This site offers an antibody a chemically mixed surface: exposed backbone that needs hydrogen-bond partners, hydrophobic side chains that need cover, and charged groups close to both. It belongs to a YdeI/OmpD-associated family protein from Pseudomonadota.

Target sequence: IIAFASAADWEAWLGAQPRTSSGVWLKFAKKSSGIASVSQPEAVEGALCHGWIDGQSNPVDKDFWLIRFTPRKARSRWS

Starting antibody Fv: VH: QVQLLQSGAELVRPGSSVKISCKASGYTFTDYGIHWVKQRPGQGLEWIGQINPKKGTAHYNGNFRDKATLTADKSSSTAYMHLSSLTSEDSAVYFCARSGYILFVLGYWGQGTLVTVSA VL: DIQMTQSPASLSVSVGETVTITCRASENILNLLIWYQQKQGKSPQLLVYAADKLADGVPSRFSGSGSGTQYSLKINSLQSEDFGSYYCQHSFTLPLTFGAGTKLEIK

The predicted pose of the binder on its target:
């Protein structure tokens, strides 16, 4: 489980991941919390740009929730 | 490089107030919360609160709700903590801190500001 | 609020010994546990995050472990520069809370 402090931090982490990564659970601050962090829309956008996909979500508490992100299964070689 | 530079030591009288500054540089100030931490001599670390500079929203440890007020000035990239109604219990080093790339993991710290409350 | 119970409060040990410091959270914090080192007169420095991940530049003689509510910091083959105070913190939610600290003194 990782909670990124900003969208830029999430995208930098994604860019460093091997294509064989098993994925990650992201912890998000809800917009209503007022906590500065990566947002769910930003995380989904960053994931799509890096060939990752969101999946299962789970609640945590009033301020946070979890979403699973995994690399898309490769069907061809990337460059 | 991320830097947090705090204002200098303060010697103040009981019943007065003090405002400590934390000047941020090396990053986009509005993208990260600024946290404040108290350390009394011979004691541990105590989280005071954090402020979201973009929204101006602050969150406080309940022990500090009537003691500390957190603000931020986006134009100067500076966070402030105001401490009111000072007593000897408020004599401490006060740190500002920012998360590293992981939220609430305090990877960047200011140098600390010593506040001494003396009759 | 999540309470962090850290033990021992102090240790007096010799260079070369192995030390373990423990931290218990009052509820499950999902491995979102941090260790800081603080030398006298300095700001805290990040040692470990996510229970077992070493921060950049931290010597491999430091290791973190644990899950759920129970966590430990281990220092193998203690060096003289390891003198100072150690604090655990959870990063699970607000308010952030710290353990009371462990003062590590070199005999």
């Amino acid at each position: 489980i990782i909670a990124f402090a900003s969208a830029a931090d999430w995208e930098a982490w994604l860019g460093a991941q091997p294509r064989t990564s098993s994925g990650v659970w992201l912890k998000f601050a809800k917009k209503s919390s007022g906590i500065a962090s990566v947002s769910q829309p930003e995380a989904v956008e960053g994931a799509l740009c890096h060939g990752w996909i969101d999946g299962q979500s789970n609640p945590v508490d009033k301020d946070f929730w979890l979403i699973r992100f995994t690399p898309r299964k490769a069907r061809s070689r990337w460059s | 490089q991320v830097q947090l530079l705090q204002s200098g030591a303060e010697l103040v009288r009981p019943g007065s107030s003090v405002k400590i500054s934390c000047k941020a540089s090396g990053y986009t100030f509005t993208d990260y919360g600024i946290h404040w931490v108290k350390q009394r001599p011979g004691q541990g670390l105590e989280w005071i609160g954090q402020i979201n500079p973009k929204k101006g929203t602050a969150h406080y440890n309940g022990n500090f709700r009537d003691k500390a007020t957190l603000t931020a000035d986006k134009s100067s990239s500076t966070a402030y903590m105001h401490l009111s109604s000072l007593t000897s219990e408020d004599s401490a080093v006060y740190f500002c801190a920012r998360s590293g790339y992981i939220l609430f993991v305090l990877g960047y710290w200011g140098q600390g500001t010593l506040v001494t409350v003396s009759a | 609020d999540i309470q962090m119970t850290q033990s021992p409060a102090s240790l007096s040990v010799s260079v070369g010994e192995t030390v373990t410091i423990t931290c218990r959270a009052s509820e499950n914090i999902l491995n979102l546990l941090i260790w800081y080192q603080q030398k006298q007169g300095k700001s805290p420095q990040l040692l470990v995050y996510a229970a077992d991940k070493l921060a950049d530049g931290v010597p491999s003689r430091f290791s973190g472990s644990g899950s759920g509510t129970q966590y430990s910091l281990k220092i193998n083959s203690l060096q003289s520069e390891d003198f100072g105070s150690y604090y655990c913190q959870h990063s699970f939610t607000l308010p952030l809370t710290f353990g009371a600290g462990t003062k590590l003194e070199i005999k």

All structures and effects here come from computation, not from experiment. Binder residues carry H: (heavy) or L: (light) and are numbered sequentially along each chain; residues without a prefix are the target's. Each design is built on the reference, the best design so far, and compared with it.

## Design 1

L:F92W is predicted to bind the target far more tightly than the starting Fv. In CDR-L3, L:Phe92 lies against Val60 and hydrogen-bonds to Lys27 through its own backbone. Tryptophan keeps both and also rests against Lys27, whose long aliphatic stem plausibly suits a broader ring. In CDR-H2, H:Gln50 picks up backbone bonds at Gly34 and Ala36, while H:Asn52 and H:Lys55 lose theirs to the target. This becomes the reference.

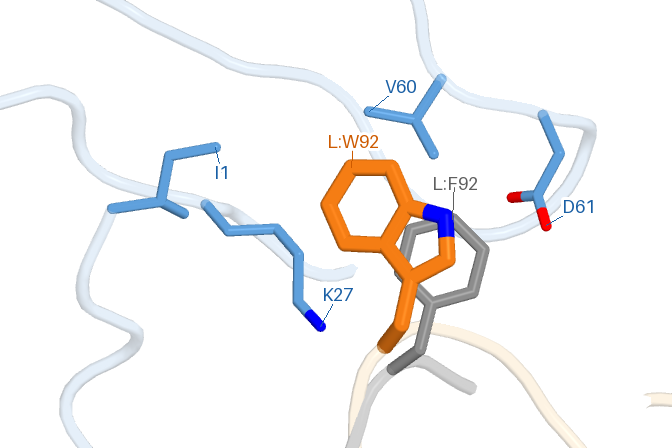
L:F92W beside Ile1, Lys27, Val60 and Asp61, with the old side chain gray, the new one orange and target residues blue. Only one of the repeated predictions is pictured each time, with dashes for its possible hydrogen bonds; the description keeps to bonds found in a majority of the models.

## Design 2

H:N52H + H:H59N is likely a setback. Both CDR-H2 positions keep their contacts, 52 with Ala36 and 59 with Ile35 and the Ser33 backbone. In CDR-H1, however, H:Tyr32 loses its hydrogen bonds to Ser6 and Asp9, which may outweigh a new bond from H:Thr57 to Gly34. Neither swap can be singled out, and the reference stays.

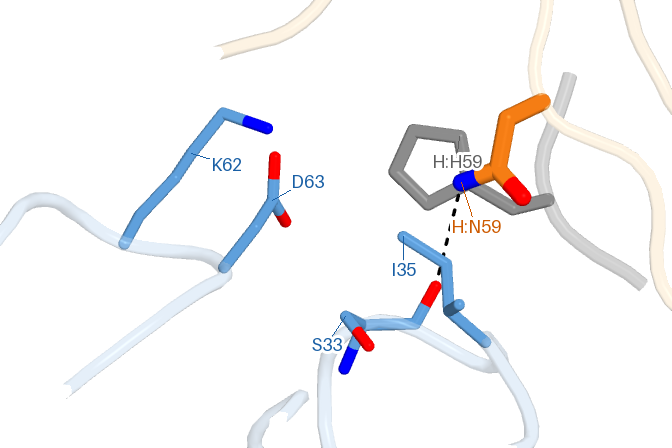
H:H59N with Ser33, Ile35, Lys62 and Asp63.

## Design 3

On this prediction, H:G100K makes binding much weaker. H:Gly100 in CDR-H3 only grazes Ala5 and Asp9, and with lysine the complex cannot be modelled reliably. Although Asp9 could in principle pair with a positive charge, the loop may need glycine's small size or backbone freedom. The swap is dropped.

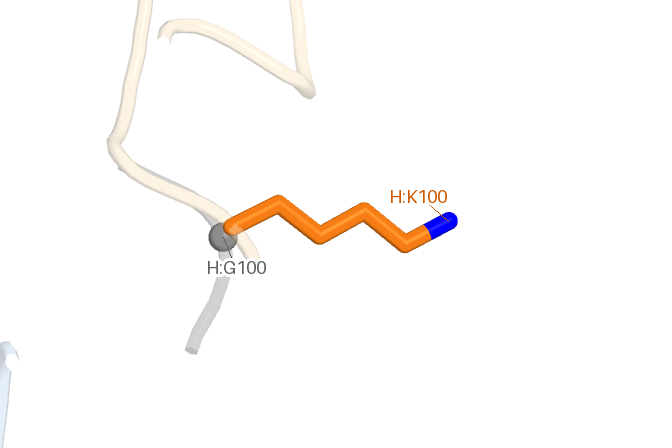
H:G100K, with no target residue near enough to be drawn.

## Design 4

With H:H59A in place, modelled binding is stronger than for the reference. Alanine gives up histidine's hydrogen bond to the Ser33 backbone but still touches Ile35. H:Gln50 loses its bond to Gly34, and L:Leu94 now reaches Asp63. Removing the ring may let neighbours settle closer, though the contacts do not fully explain the gain. This is the new reference.

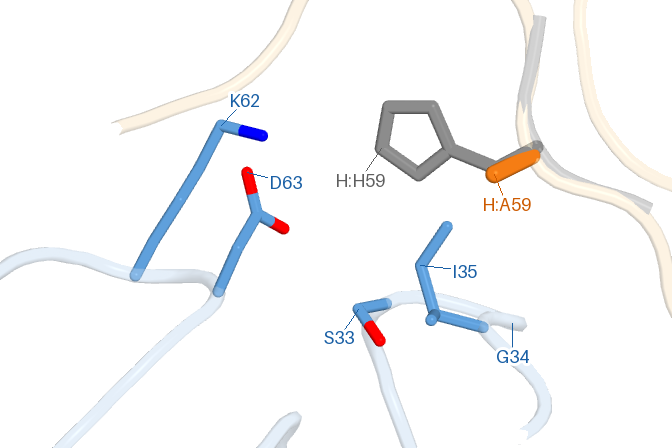
H:H59A with Ser33, Gly34, Ile35, Lys62 and Asp63.

## Design 5

If the binder undergoes H:F104H, its complex is expected to form far less readily. H:Phe104 in CDR-H3 covers Ile35 and Phe64. Histidine touches both too, but a smaller, polar ring is probably a poor partner for this greasy patch. The H:Gln50 bond to Ala36 also goes, as do the contacts of H:Ala59 with Ile35 and L:Leu94 with Asp63. Phenylalanine stays.

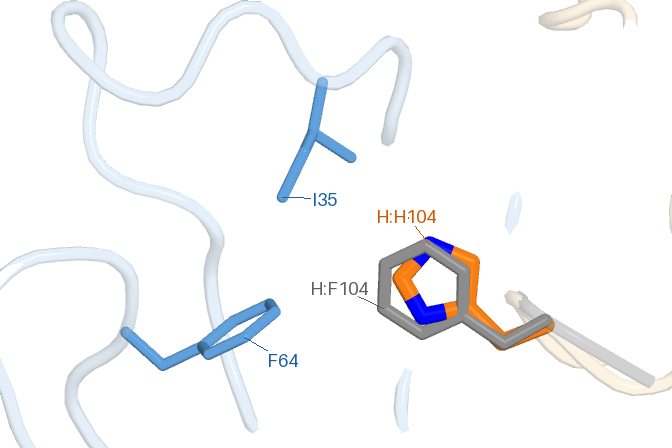
H:F104H against Ile35 and Phe64.

## Design 6

In the L:W92F variant, predicted recognition of the target is far poorer. Phenylalanine retains Val60 and the backbone bond to Lys27, but no longer lies against that lysine. No other contact changes, which supports the idea that the larger ring's cover of Lys27 matters. Tryptophan stays.

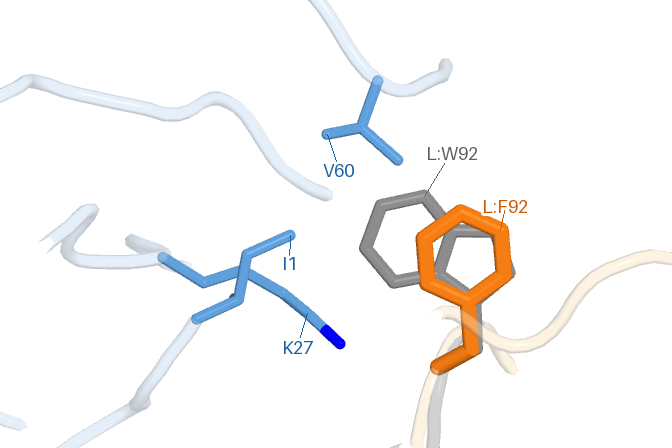
L:W92F with Ile1, Lys27 and Val60.

## Design 7

H:Y101N + H:L103W is predicted to bind far more loosely. In the reference, these CDR-H3 residues pair backbone to backbone with Ala5 and Ala3, respectively. H:Tyr101 also meets Phe4 and Asp9, while H:Leu103 nestles among Ala3, Ile35 and Ser37. The variant gives no trustworthy complex. Tryptophan may be too bulky there, but the two effects cannot be separated, and both swaps are dropped.

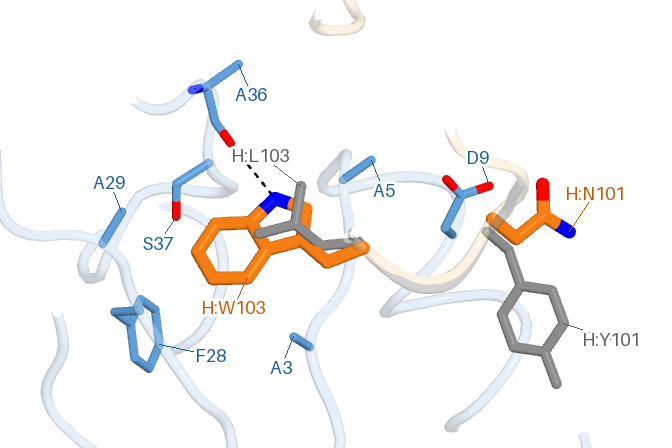
H:Y101N + H:L103W with Ala3, Ala5, Asp9, Phe28, Ala29, Ala36 and Ser37.

## Design 8

H:A58V + H:Y101P is likely an improvement. Position 58 only brushes Ser33 and Gly34 with either side chain. Proline at 101 keeps the backbone bond to Ala5 and the contact with Asp9, while H:Ile102 takes over Phe4. H:Gln50 and H:Thr57 both gain bonds to the Gly34 backbone. Proline may stiffen CDR-H3 in a useful shape, but the credit belongs to the pair, and both enter the reference.

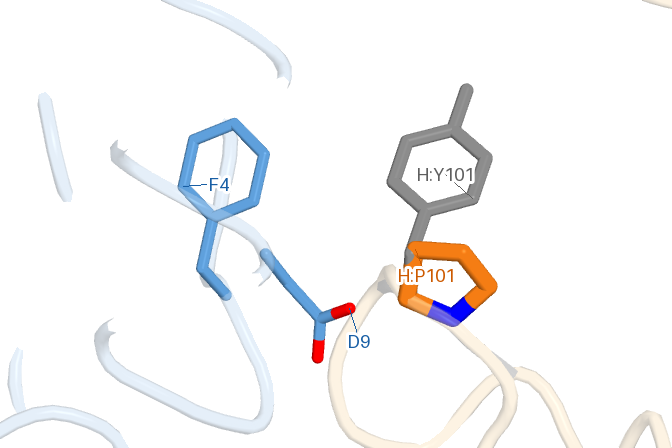
H:Y101P with Phe4 and Asp9.

## Design 9

On this prediction, H:L103F + L:L94Y makes binding much weaker. H:Leu103 fits among Ala3, Ala5, Ile35 and Ser37, and L:Leu94 lies against Ile35, Asp63 and Phe64. With aromatic rings at both, the placement of the Fv is uncertain. Crowding around Ile35 is a plausible cause, from either swap or both. The leucines stay.

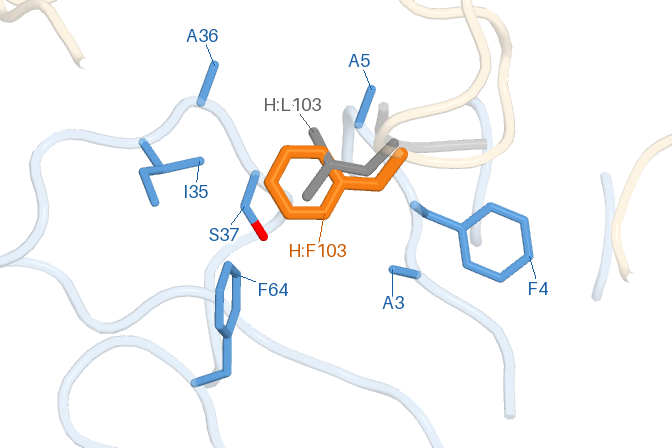
H:L103F with Ala3, Phe4, Ala5, Ile35, Ala36, Ser37 and Phe64.

## Design 10

With H:Q50N + H:I102M in place, modelled binding is weaker than for the reference. Asparagine still touches Ile35 but loses the bonds to the Gly34 and Ala36 backbone, probably because it is shorter. Methionine adds Ile2 to the Phe4 contact, yet H:Pro101 lets go of Ala5 and Asp9, and H:Thr57 of Gly34. The added nonpolar contact apparently cannot repay the lost hydrogen bonds. Neither swap is kept.

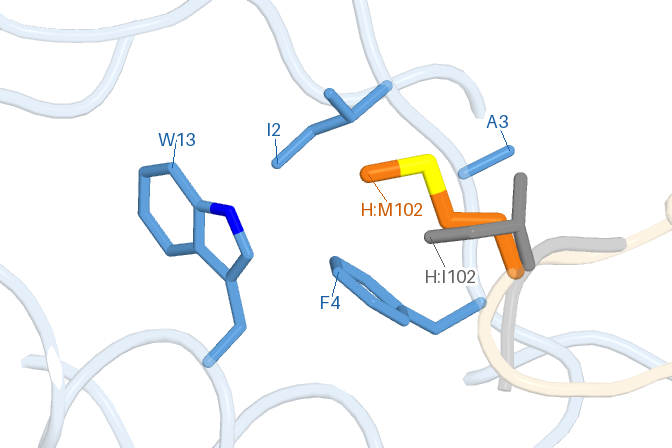
H:I102M with Ile2, Ala3, Phe4 and Trp13.

## Design 11

If the binder undergoes L:W92I, its complex is expected to form far less readily. L:Trp92 by now spans Ile1, Lys27 and Val60, whereas isoleucine keeps only the backbone bond to Lys27. L:Ser91 also loses Lys27 and L:Leu30 loses Ile1, although L:Thr93 gains a bond to Asp61. Hydrophobicity alone seems insufficient without a broad, flat ring. The reference is unchanged.

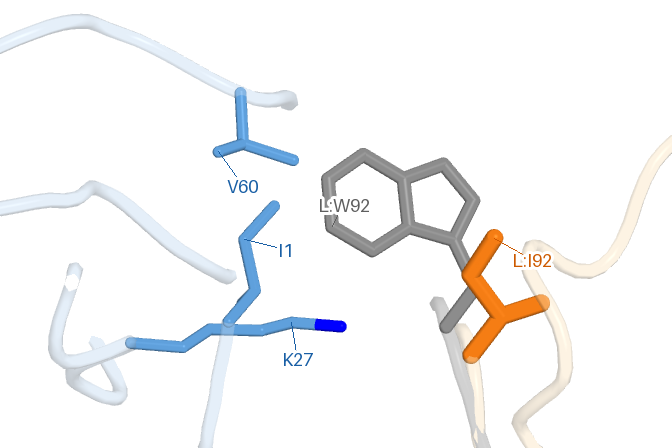
L:W92I with Ile1, Lys27 and Val60.

## Design 12

In the L:W92L + L:L94F variant, predicted recognition is far poorer. The swaps remove the ring over Ile1, Lys27 and Val60 and enlarge the side chain facing Ile35, Asp63 and Phe64. No dependable structure emerges, so the new contacts are unknown. Losing tryptophan could suffice, given the other swaps at 92, which leaves the role of phenylalanine at 94 open. Both are dropped.

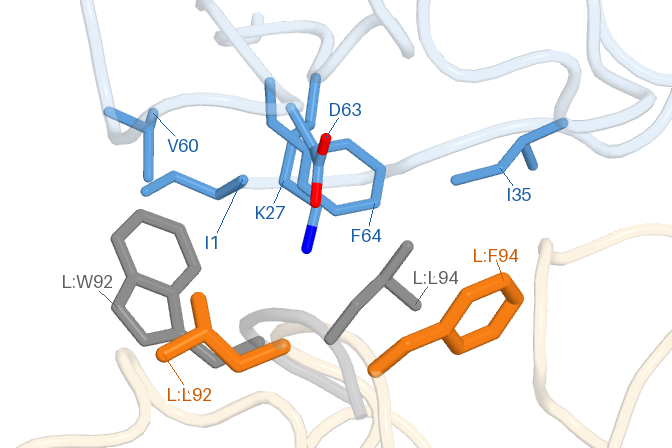
L:W92L + L:L94F with Ile1, Lys27, Ile35, Val60, Asp63 and Phe64.

## Design 13

H:V58D + L:L94V is predicted to bind more loosely. Aspartate at 58 remains at the fringe of Ser33 and Gly34. Valine at 94 retains Asp63 and Phe64 but falls short of Ile35, and L:Leu30 loses Ile1. Reduced cover of Ile35 may be the cause, though the new charge could contribute. The reference stays.

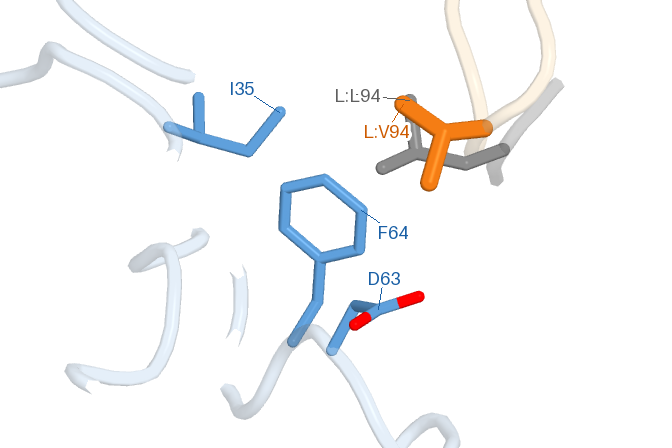
L:L94V with Ile35, Asp63 and Phe64.

## Design 14

L:T93D is likely a large setback. L:Thr93 makes only glancing contact with Val60, Asp61 and Phe64, but aspartate puts a negative charge close to Asp61 and Asp63. Repulsion probably displaces the loop, as L:Ser91 loses its bond to Lys27 and both L:Leu30 and L:Trp92 lose Ile1. Threonine stays.

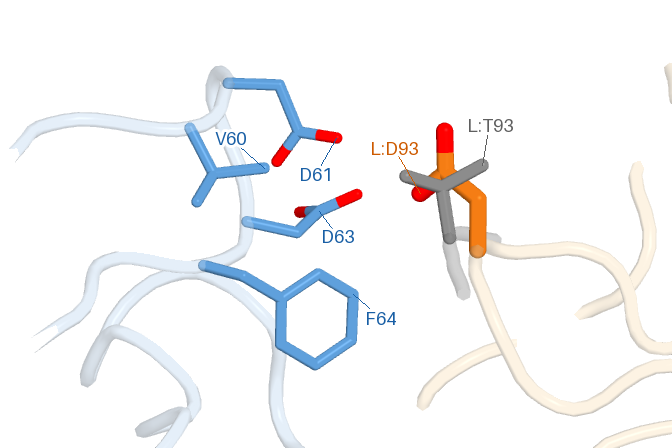
L:T93D with Val60, Asp61, Asp63 and Phe64.

## Design 15

On this prediction, H:I102Y makes binding weaker. Tyrosine keeps isoleucine's contact with Phe4 and adds Ile2, with nothing lost elsewhere, so the contacts do not explain the decline. The swap is dropped.

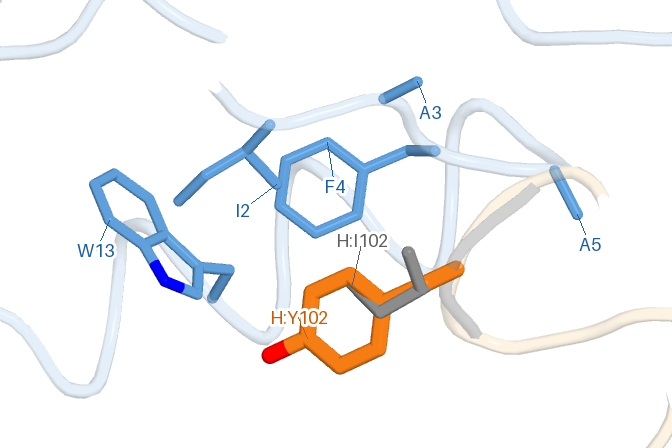
H:I102Y with Ile2, Ala3, Phe4, Ala5 and Trp13.

## The resulting design

The best overall is design 8, carrying H:A58V + H:H59A + H:Y101P + L:F92W. It is predicted to bind far better than the starting Fv, with a confidently modelled interface.

Final sequence: VH: QVQLLQSGAELVRPGSSVKISCKASGYTFTDYGIHWVKQRPGQGLEWIGQINPKKGTVAYNGNFRDKATLTADKSSSTAYMHLSSLTSEDSAVYFCARSGPILFVLGYWGQGTLVTVSA VL: DIQMTQSPASLSVSVGETVTITCRASENILNLLIWYQQKQGKSPQLLVYAADKLADGVPSRFSGSGSGTQYSLKINSLQSEDFGSYYCQHSWTLPLTFGAGTKLEIK

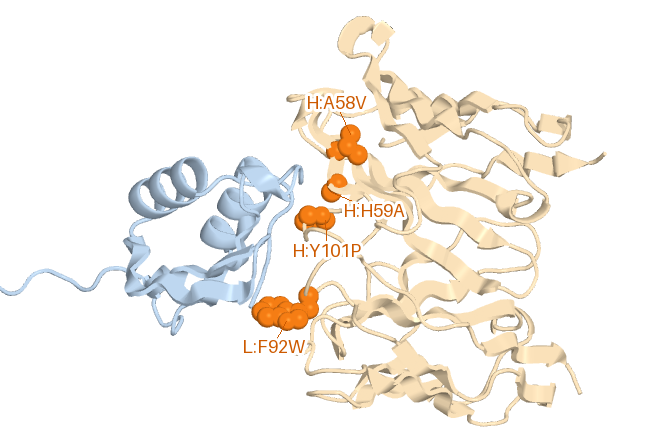
The final complex, with the target pale blue, the binder pale orange and side chains that differ from the start as orange spheres.

## What this target wants

The predictions favor tryptophan at L:92, broad enough to cover Ile1, Lys27 and Val60. Around Ile35 and Phe64 they favor nonpolar side chains: phenylalanine at H:104, a small alanine at H:59, and leucines at H:103 and L:94, though those leucines were only changed in paired swaps.

The favored design also satisfies exposed target backbone. H:Pro101 and H:Leu103 pair with Ala5 and Ala3, while H:Gln50 reaches Gly34 and Ala36. H:Tyr32 adds hydrogen bonds to Ser6 and Asp9. Proline at H:101 is supported only together with valine at H:58.

The predictions argue against a negative charge at L:93, a polar ring at H:104, smaller residues at L:92, lysine in place of H:Gly100, and extra bulk at H:102. Aromatic rings at H:103 and L:94 also warrant caution, since every design containing one fares much worse in the models.